Student: What is the target?

Tutor: RelE from Prevotella, the toxin of an addiction module. The site spans helices, the edge of a strand and a loop, with hydrophobic side chains among charged ones.

Student: Here is the target sequence: MKWNVEFTKEFLRMAKPLWKRYRSLMDDLDEFRKSLTDDPFQGVVLQPGIRKIRMAIKSKGGGKSKGARIITLTFAVDEEKAKVVLLLIYDHNQADTVDRKMVKIVAQRLGYDVDDLQDEGKTK

And the starting nanobody, numbered sequentially like the target: QVKLQESGGGLVQPGESLTLSCAVSVRGSTIDVMGWYRQAPGKQREMVASINRNGSAIYLDSVKGRFTVSRDNTKNTVKLQMNSLKPEDTAIYYCNAWLVRGDLASLYWGQGTQVTVSS

Here is the predicted structure of the unmutated complex.
């Protein structure tokens, strides 16, 4: 099953300061996007459909633990319409600036109520 | 449908200049950050330059002062002026662009254009 990977406008806004500091970021994101196409069920589940995934920033160093955190929304309409939406990105040291309300607001802008999301479409 | 098309590559001598251009064919989307990347044989692709809508730019250290990125938001183009070219600049050059439509963003890449600086 190949997952369609999308980004939000808010993700791009949050990525820009990281991009300015870490020149590998776009290549890291492209590689990360490809990995999600094959398997979006990475990292830890925050709630049904919402995950936090660690991504190494090669030009920063320190592997995944010192890299970025990416909040994802996963769902499938059917076997052919599976999506992963990258909602937010932040540096590991910015964790206090991202909370559940922010995740909910960004998802709602896309038309999704995170409280009504079905499980990640992994089991039907 | 979104298309990015690079042009302006070629074979040049060291010290010469080239101008790369990338046209983005799209309507109904805002073009946000655009950039130039390069990949030499056997190496990872690396950022050369990126430019925000307001013209603020970032460069790879090894090209600062030699390369200049610019964009024309009316024509949806980004250009890379490459001066004082060196054999080390030989690579396939790719443009990319972030497109925003509504609350979604997407990253698109061009097909690449070859730049060869003979030794």
């Amino acid at each position: 099953m190949k997952w369609n990977v999308e980004f939000t406008k808010e993700f791009l806004r949050m990525a820009k300061p990281l991009w300015k500091r870490y020149r590998s970021l776009m290549d890291d994101l492209d590689e990360f996007r490809k990995s999600l196409t094959d398997d979006p069920f990475q990292g830890v589940v925050l709630q049904p459909g919402i995950r936090k995934i660690r991504m190494a920033i090669k030009s920063k160093g320190g592997g995944k633990s010192k890299g970025a955190r990416i909040i994802t929304l996963t769902f499938a309409v059917d076997e052919e319409k599976a999506k992963v939406v990258l909602l937010l990105i932040y540096d590991h040291n910015q964790a206090d600036t991202v909370d559940r309300k922010m995740v909910k607001i960004v998802a709602q802008r896309l038309g999704y109520d995170v409280d009504d999301l079905q499980d990640e479409g992994k089991t039907k | 449908q979104v298309k990015l098309q690079e042009s302006g590559g070629g074979l040049v001598q060291p010290g010469e200049s080239l101008t790369l251009s990338c046209a983005v064919s799209v309507r109904g989307s805002t073009i946000d950050v655009m950039g130039w990347y390069r990949q030499a044989p056997g190496k990872q692709r690396e950022m050369v330059a990126s430019i925000n809508r307001n013209g603020s730019a970032i460069y790879l250290d090894s090209v600062k002062g030699r390369f200049t990125v610019s964009r024309d938001n009316t024509k949806n183009t980004v250009k890379l002026q490459m001066n004082s070219l060196k054999p080390e600049d030989t690579a396939i050059y790719y443009c990319n662009a972030w497109l925003v439509r509504g609350d979604l963003a997407s990253l698109y890449w061009g097909q690449g254009t070859q730049v060869t600086v003979s030794s």

How are mutations judged?

Tutor: Each step is compared with the parent sequence, the best design so far. All structures and outcomes are computed, and none is backed by experiment.

Student: What does Trp98→Arg in CDR3 do?

Tutor: It is predicted to diminish binding sharply. Trp98 lies against the target's Phe7, Leu12 and Met26, whereas the arginine variant has no reliable placement. A charge probably suits this greasy patch poorly.

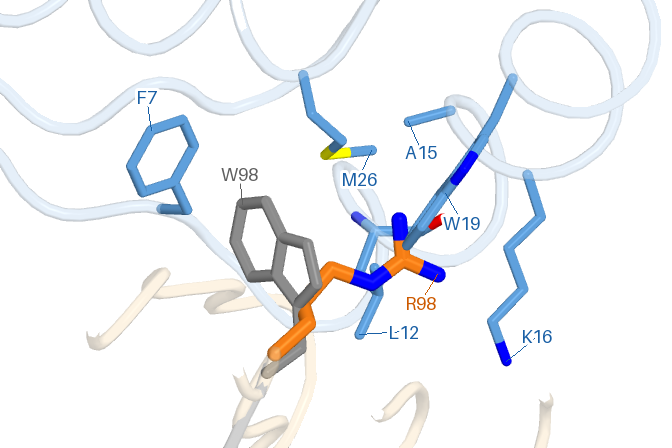
Trp98→Arg overlaid on the parent's pose near target Phe7, Leu12 and Met26, with the old side chain gray, the new one orange and the target blue. Only one of the repeated predictions is pictured each time, with dashes for its possible hydrogen bonds; the text follows the consensus of the predictions, so the two can differ.

Student: And Asp103→Gly, in the same loop?

Tutor: Predicted affinity is lower. The backbone hydrogen bond to target Lys9 survives, while contacts elsewhere shift. Glycine may make the loop too flexible.

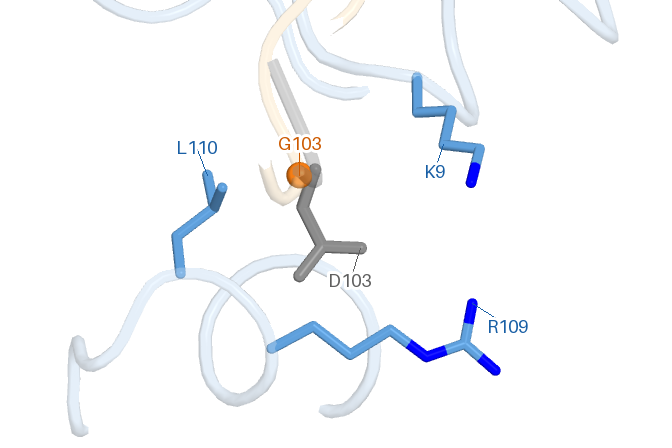
Asp103→Gly near target Lys9, Arg109 and Leu110.

Student: What about Asp103→Val?

Tutor: That is predicted to be harmless, with no gain. Valine keeps the backbone bond and rests against target Arg109, so the acid seems dispensable. The parent sequence stays.

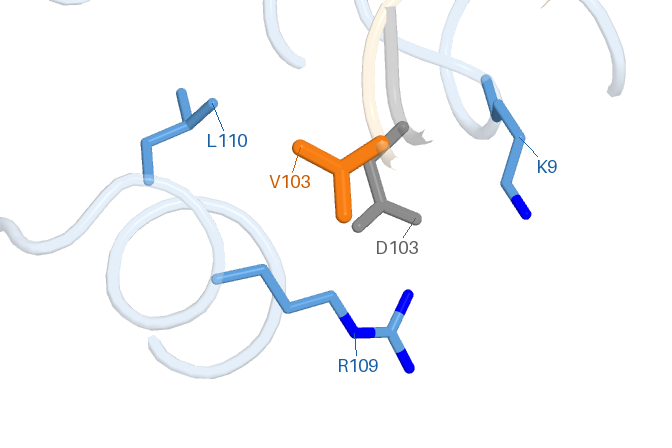
Asp103→Val near target Lys9, Arg109 and Leu110.

Student: Next door, Leu104→Gln?

Tutor: Predicted affinity hardly moves. Leucine leans on target Leu110, while glutamine only grazes target residues Glu6 to Lys9. The binder's Asp103 picks up the Leu110 contact, perhaps compensating.

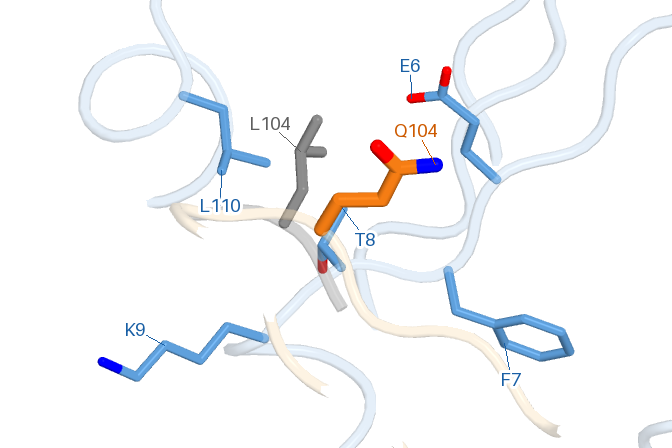
Leu104→Gln near target Glu6 to Lys9 and Leu110.

Student: How does Tyr59→Leu in CDR2 fare?

Tutor: The modelled interface improves, and this becomes the parent sequence. A backbone hydrogen bond to target Arg23 gives way to a faint contact. The binder's Gln44 and Trp109 reach target Lys58 and Met26, while its Tyr37 and Ser50 leave target Asp27 and Trp19. Those same shifts accompany Asp103→Gly, though, so the contacts don't explain the gain.

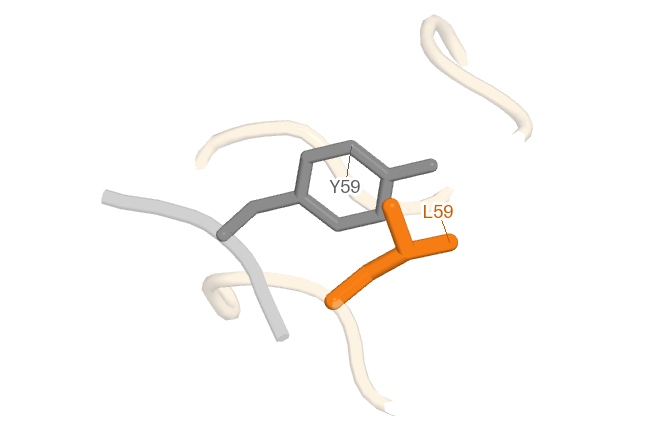
Tyr59→Leu, with no target residue close enough to draw.

Student: Back in CDR3, Leu107→Asp?

Tutor: The design is far less likely to bind, by the model. Leucine only brushes target Met26, yet with aspartate no dependable complex emerges. An acid is plausibly unwelcome beside that methionine and the target's negative Asp30.

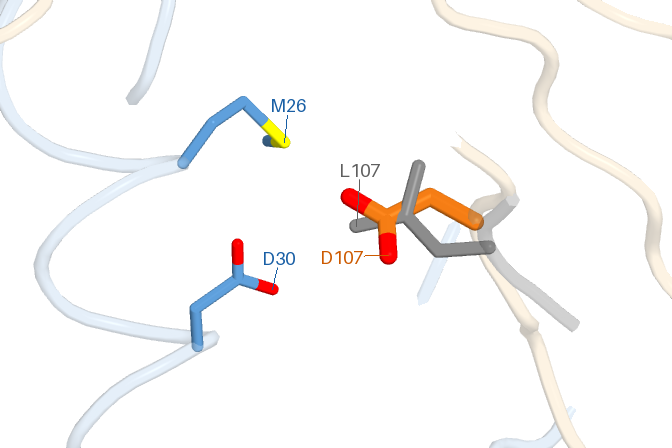
Leu107→Asp overlaid on the parent's pose near target Met26 and Asp30.

Student: What of Val100→Thr + Gly102→Arg + Ala105→Val + Leu107→Phe, all in CDR3?

Tutor: Together they leave predicted affinity about level, so none is kept. Phe107 spreads over the target's Phe7, Met26, Leu29, Asp30 and Arg33. Thr100 still meets target Lys9, and Arg102 skims it. Val105 keeps its backbone bond to target Phe7 but trades contact with Leu12 for Lys9, and the binder's Asp103 loses its backbone bond to that lysine. Gains and losses may cancel.

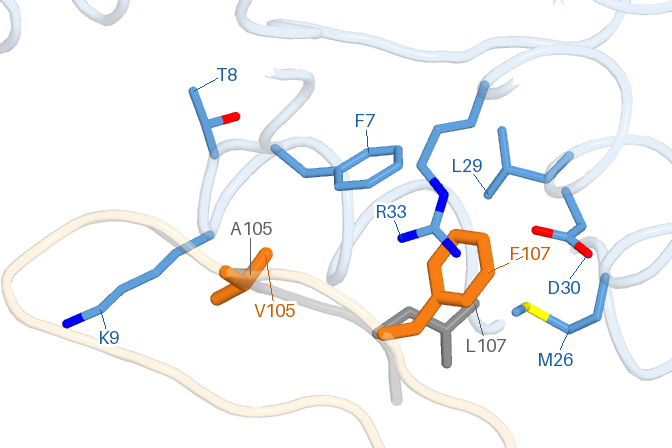
Ala105→Val and Leu107→Phe near target Phe7, Lys9, Met26, Leu29 and Arg33.

Student: And Leu104→Asn?

Tutor: The modelled interface deteriorates badly. In this parent, leucine lightly touches target Glu6 to Lys9, Val85 and Leu110. Asparagine loses Thr8, Val85 and Leu110, and the binder's Asp103 leaves target Arg109. Glutamine is tolerated in the earlier parent, so polarity alone is an unlikely cause. Shorter reach or altered backbone preferences may matter, but such light contacts hardly explain the size of the drop.

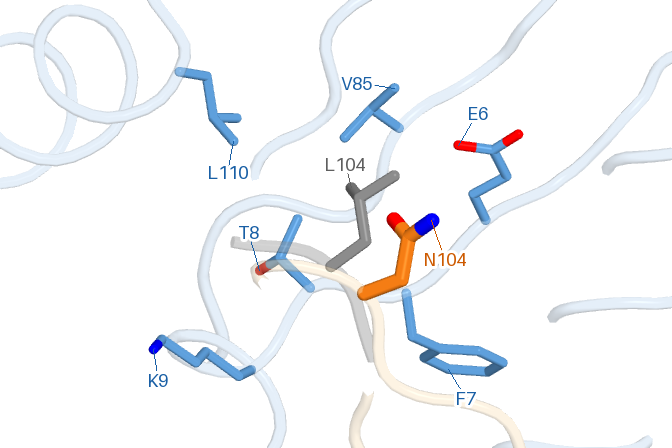
Leu104→Asn near target Glu6 to Lys9, Val85 and Leu110.

Student: In CDR1, what does Asp32→Tyr do?

Tutor: Predicted affinity is much lower. Both side chains touch target Leu12, but tyrosine gives up the salt bridge to target Lys16, and the binder's Val33 loses that lysine too. Either the lost charge or the bulky ring could be responsible.

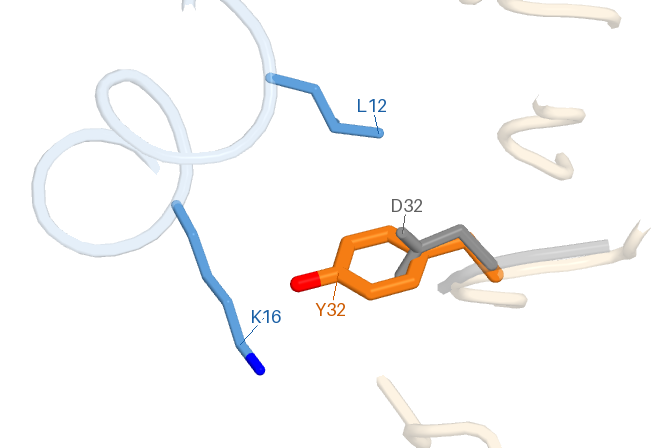
Asp32→Tyr near target Leu12 and Lys16.

Student: What about Leu107→Phe alone?

Tutor: It is predicted to boost binding and joins the parent sequence. Where leucine just reaches target Met26, the ring contacts Phe7, Met26, Leu29, Asp30 and Arg33, with a backbone hydrogen bond to that arginine. The binder's Glu46 and Met47 also gain a salt bridge and a backbone bond, respectively, to target Arg23. The ring probably fills underused hydrophobic space, a benefit its companions in the earlier combination apparently mask.

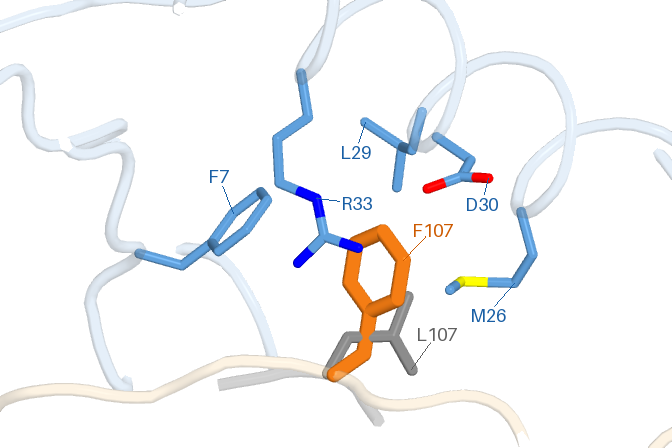
Leu107→Phe near target Phe7, Met26, Leu29, Asp30 and Arg33.

Student: And reversing a charge, with Asp32→Lys?

Tutor: By the model, binding is about as likely as before, and the parent stands. Lysine still touches target Leu12, though target Lys16 loses the salt bridge and its contacts with the binder's Val33 and Asn52. So the bridge looks dispensable, at least in this parent, and tyrosine's trouble may be its rigid bulk.

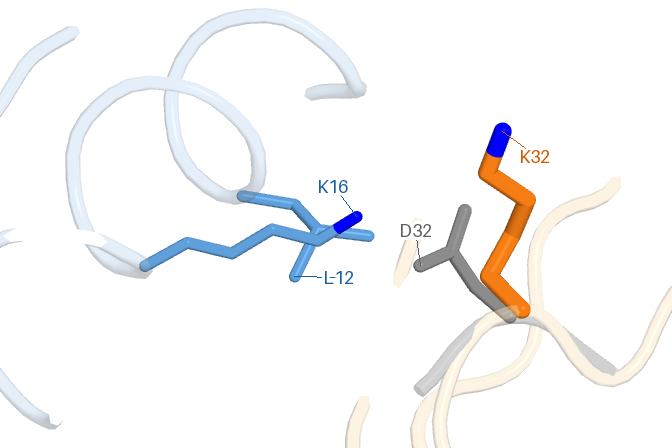
Asp32→Lys near target Leu12 and Lys16.

Student: How about Gly102→Arg by itself?

Tutor: It is predicted to be harmless, but brings no advantage. Like glycine, arginine makes only glancing contact with target Lys9, so its side chain probably points toward solvent.

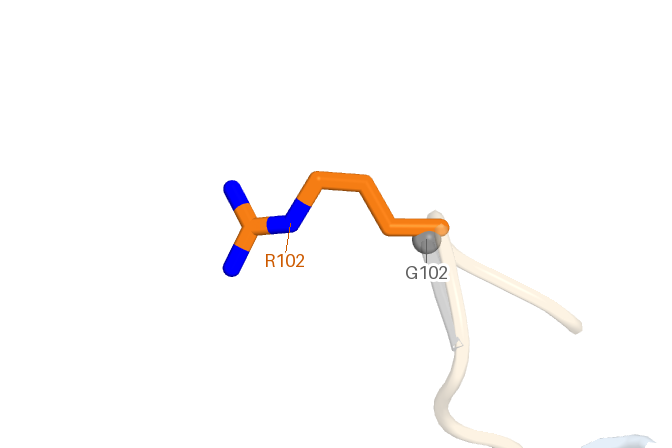
Gly102→Arg, with no target residue close enough to draw.

Student: What happens with Trp98→Tyr?

Tutor: That is predicted to be very harmful. Tryptophan here nestles among target Phe7, Phe11, Leu12, Trp19 and Met26, and the model cannot place the tyrosine variant with any certainty. Since arginine fares badly too, the patch seems to need the broad, largely nonpolar indole, with aromaticity alone insufficient.

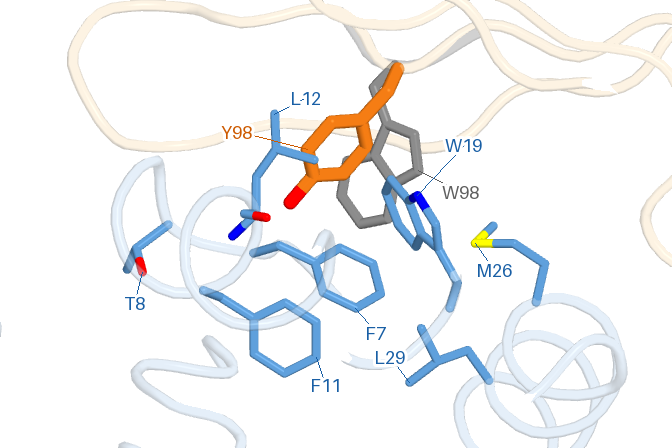
Trp98→Tyr overlaid on the parent's pose near target Phe7, Phe11, Leu12, Trp19 and Met26.

Student: And Asp103→Trp?

Tutor: The modelled interface holds steady. The backbone bond to target Lys9 remains, and the ring settles against target Arg109 without evident benefit.

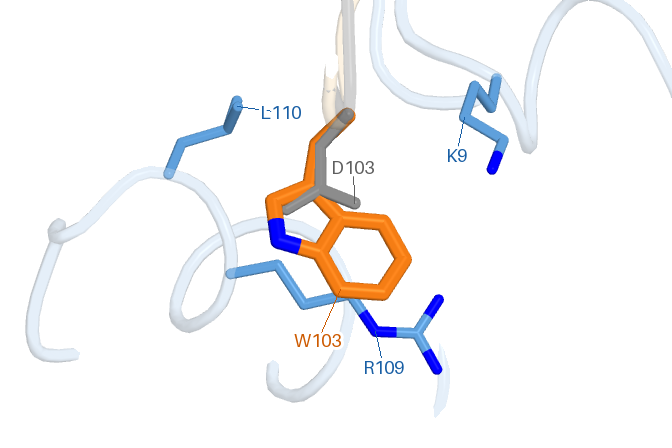
Asp103→Trp near target Lys9, Arg109 and Leu110.

Student: Asp103→Phe, then?

Tutor: Predicted affinity is essentially unchanged, with the same contacts as tryptophan. This position seems to work mainly through its backbone. Neither aromatic is carried forward.

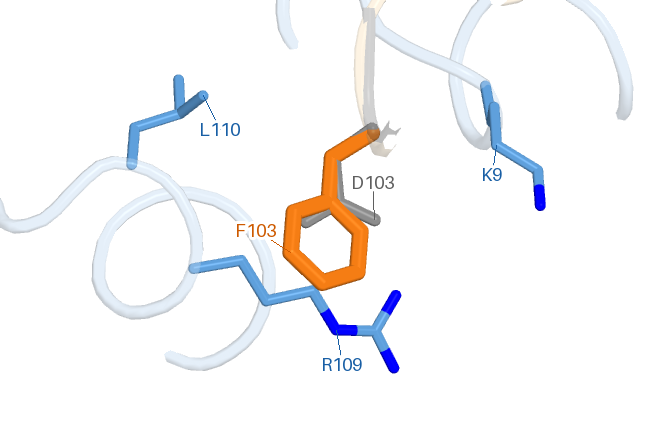
Asp103→Phe near target Lys9, Arg109 and Leu110.

Student: What does Gly28→Thr + Ile58→Ser + Asp103→Glu + Ser106→Asn do?

Tutor: The set is predicted to be helpful and is kept. In CDR1, position 28 has no lasting target contact either way, and in CDR2, Ser58 touches target Lys20 as isoleucine does. Glu103 retains its backbone bond and reaches target Arg109. In CDR3, Ser106 merely brushes target Phe7 and Arg33, whereas asparagine rests on Phe7 and hydrogen-bonds to Arg33 and the backbone of target Val5. Its amide looks well suited to that strand edge, but no mutation here is isolated, so none can take the credit.

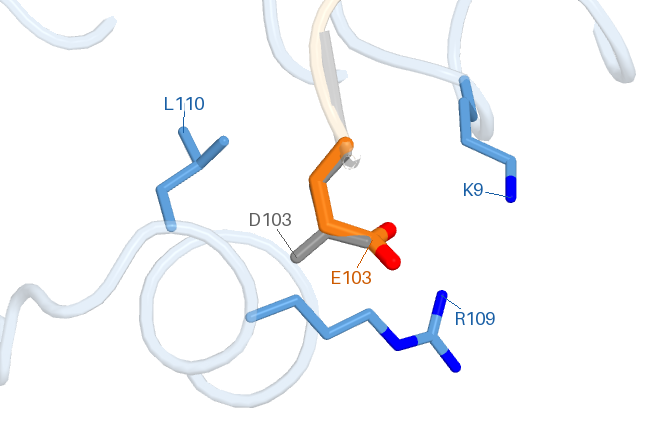
Asp103→Glu near target Lys9, Arg109 and Leu110.

Student: Which design is best overall?

Tutor: This latest one, carrying Gly28→Thr + Ile58→Ser + Tyr59→Leu + Asp103→Glu + Ser106→Asn + Leu107→Phe. Its interface is confidently modelled, and its predicted affinity is far higher than at the start.

Its sequence is: QVKLQESGGGLVQPGESLTLSCAVSVRTSTIDVMGWYRQAPGKQREMVASINRNGSASLLDSVKGRFTVSRDNTKNTVKLQMNSLKPEDTAIYYCNAWLVRGELANFYWGQGTQVTVSS

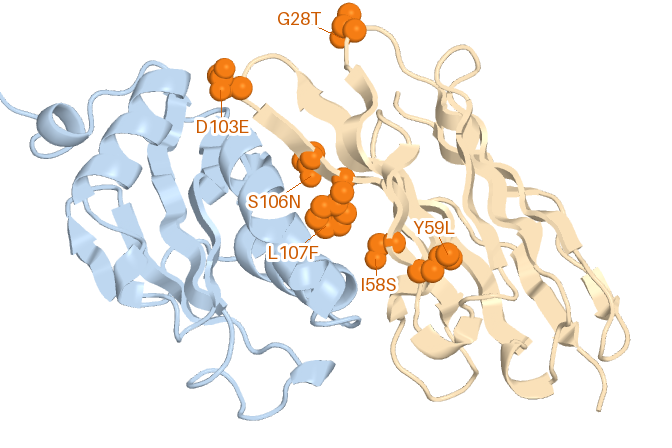
The final complex, with the target pale blue, the binder pale orange and side chains that differ from the start as orange spheres.

Student: So what does this target want from a binder?

Tutor: The predictions favor large hydrophobic rings on the patch around target Phe7 and Met26: tryptophan at binder position 98 and phenylalanine at 107. Beside them, the backbones of binder residues 103 and 105 pair with target Lys9 and Phe7, and Asn106 adds hydrogen bonds. In the framework, Arg45 forms salt bridges with target Asp27 and Asp30, and Glu46 with target Arg23, though neither is tested by mutation. Leucine is favored over tyrosine at binder position 59, for unclear reasons.

Binder position 102 tolerates arginine, and 103 accepts acidic, branched or aromatic side chains. The predictions argue against arginine or tyrosine at 98, aspartate at 107, asparagine at 104, tyrosine at 32 and glycine at 103.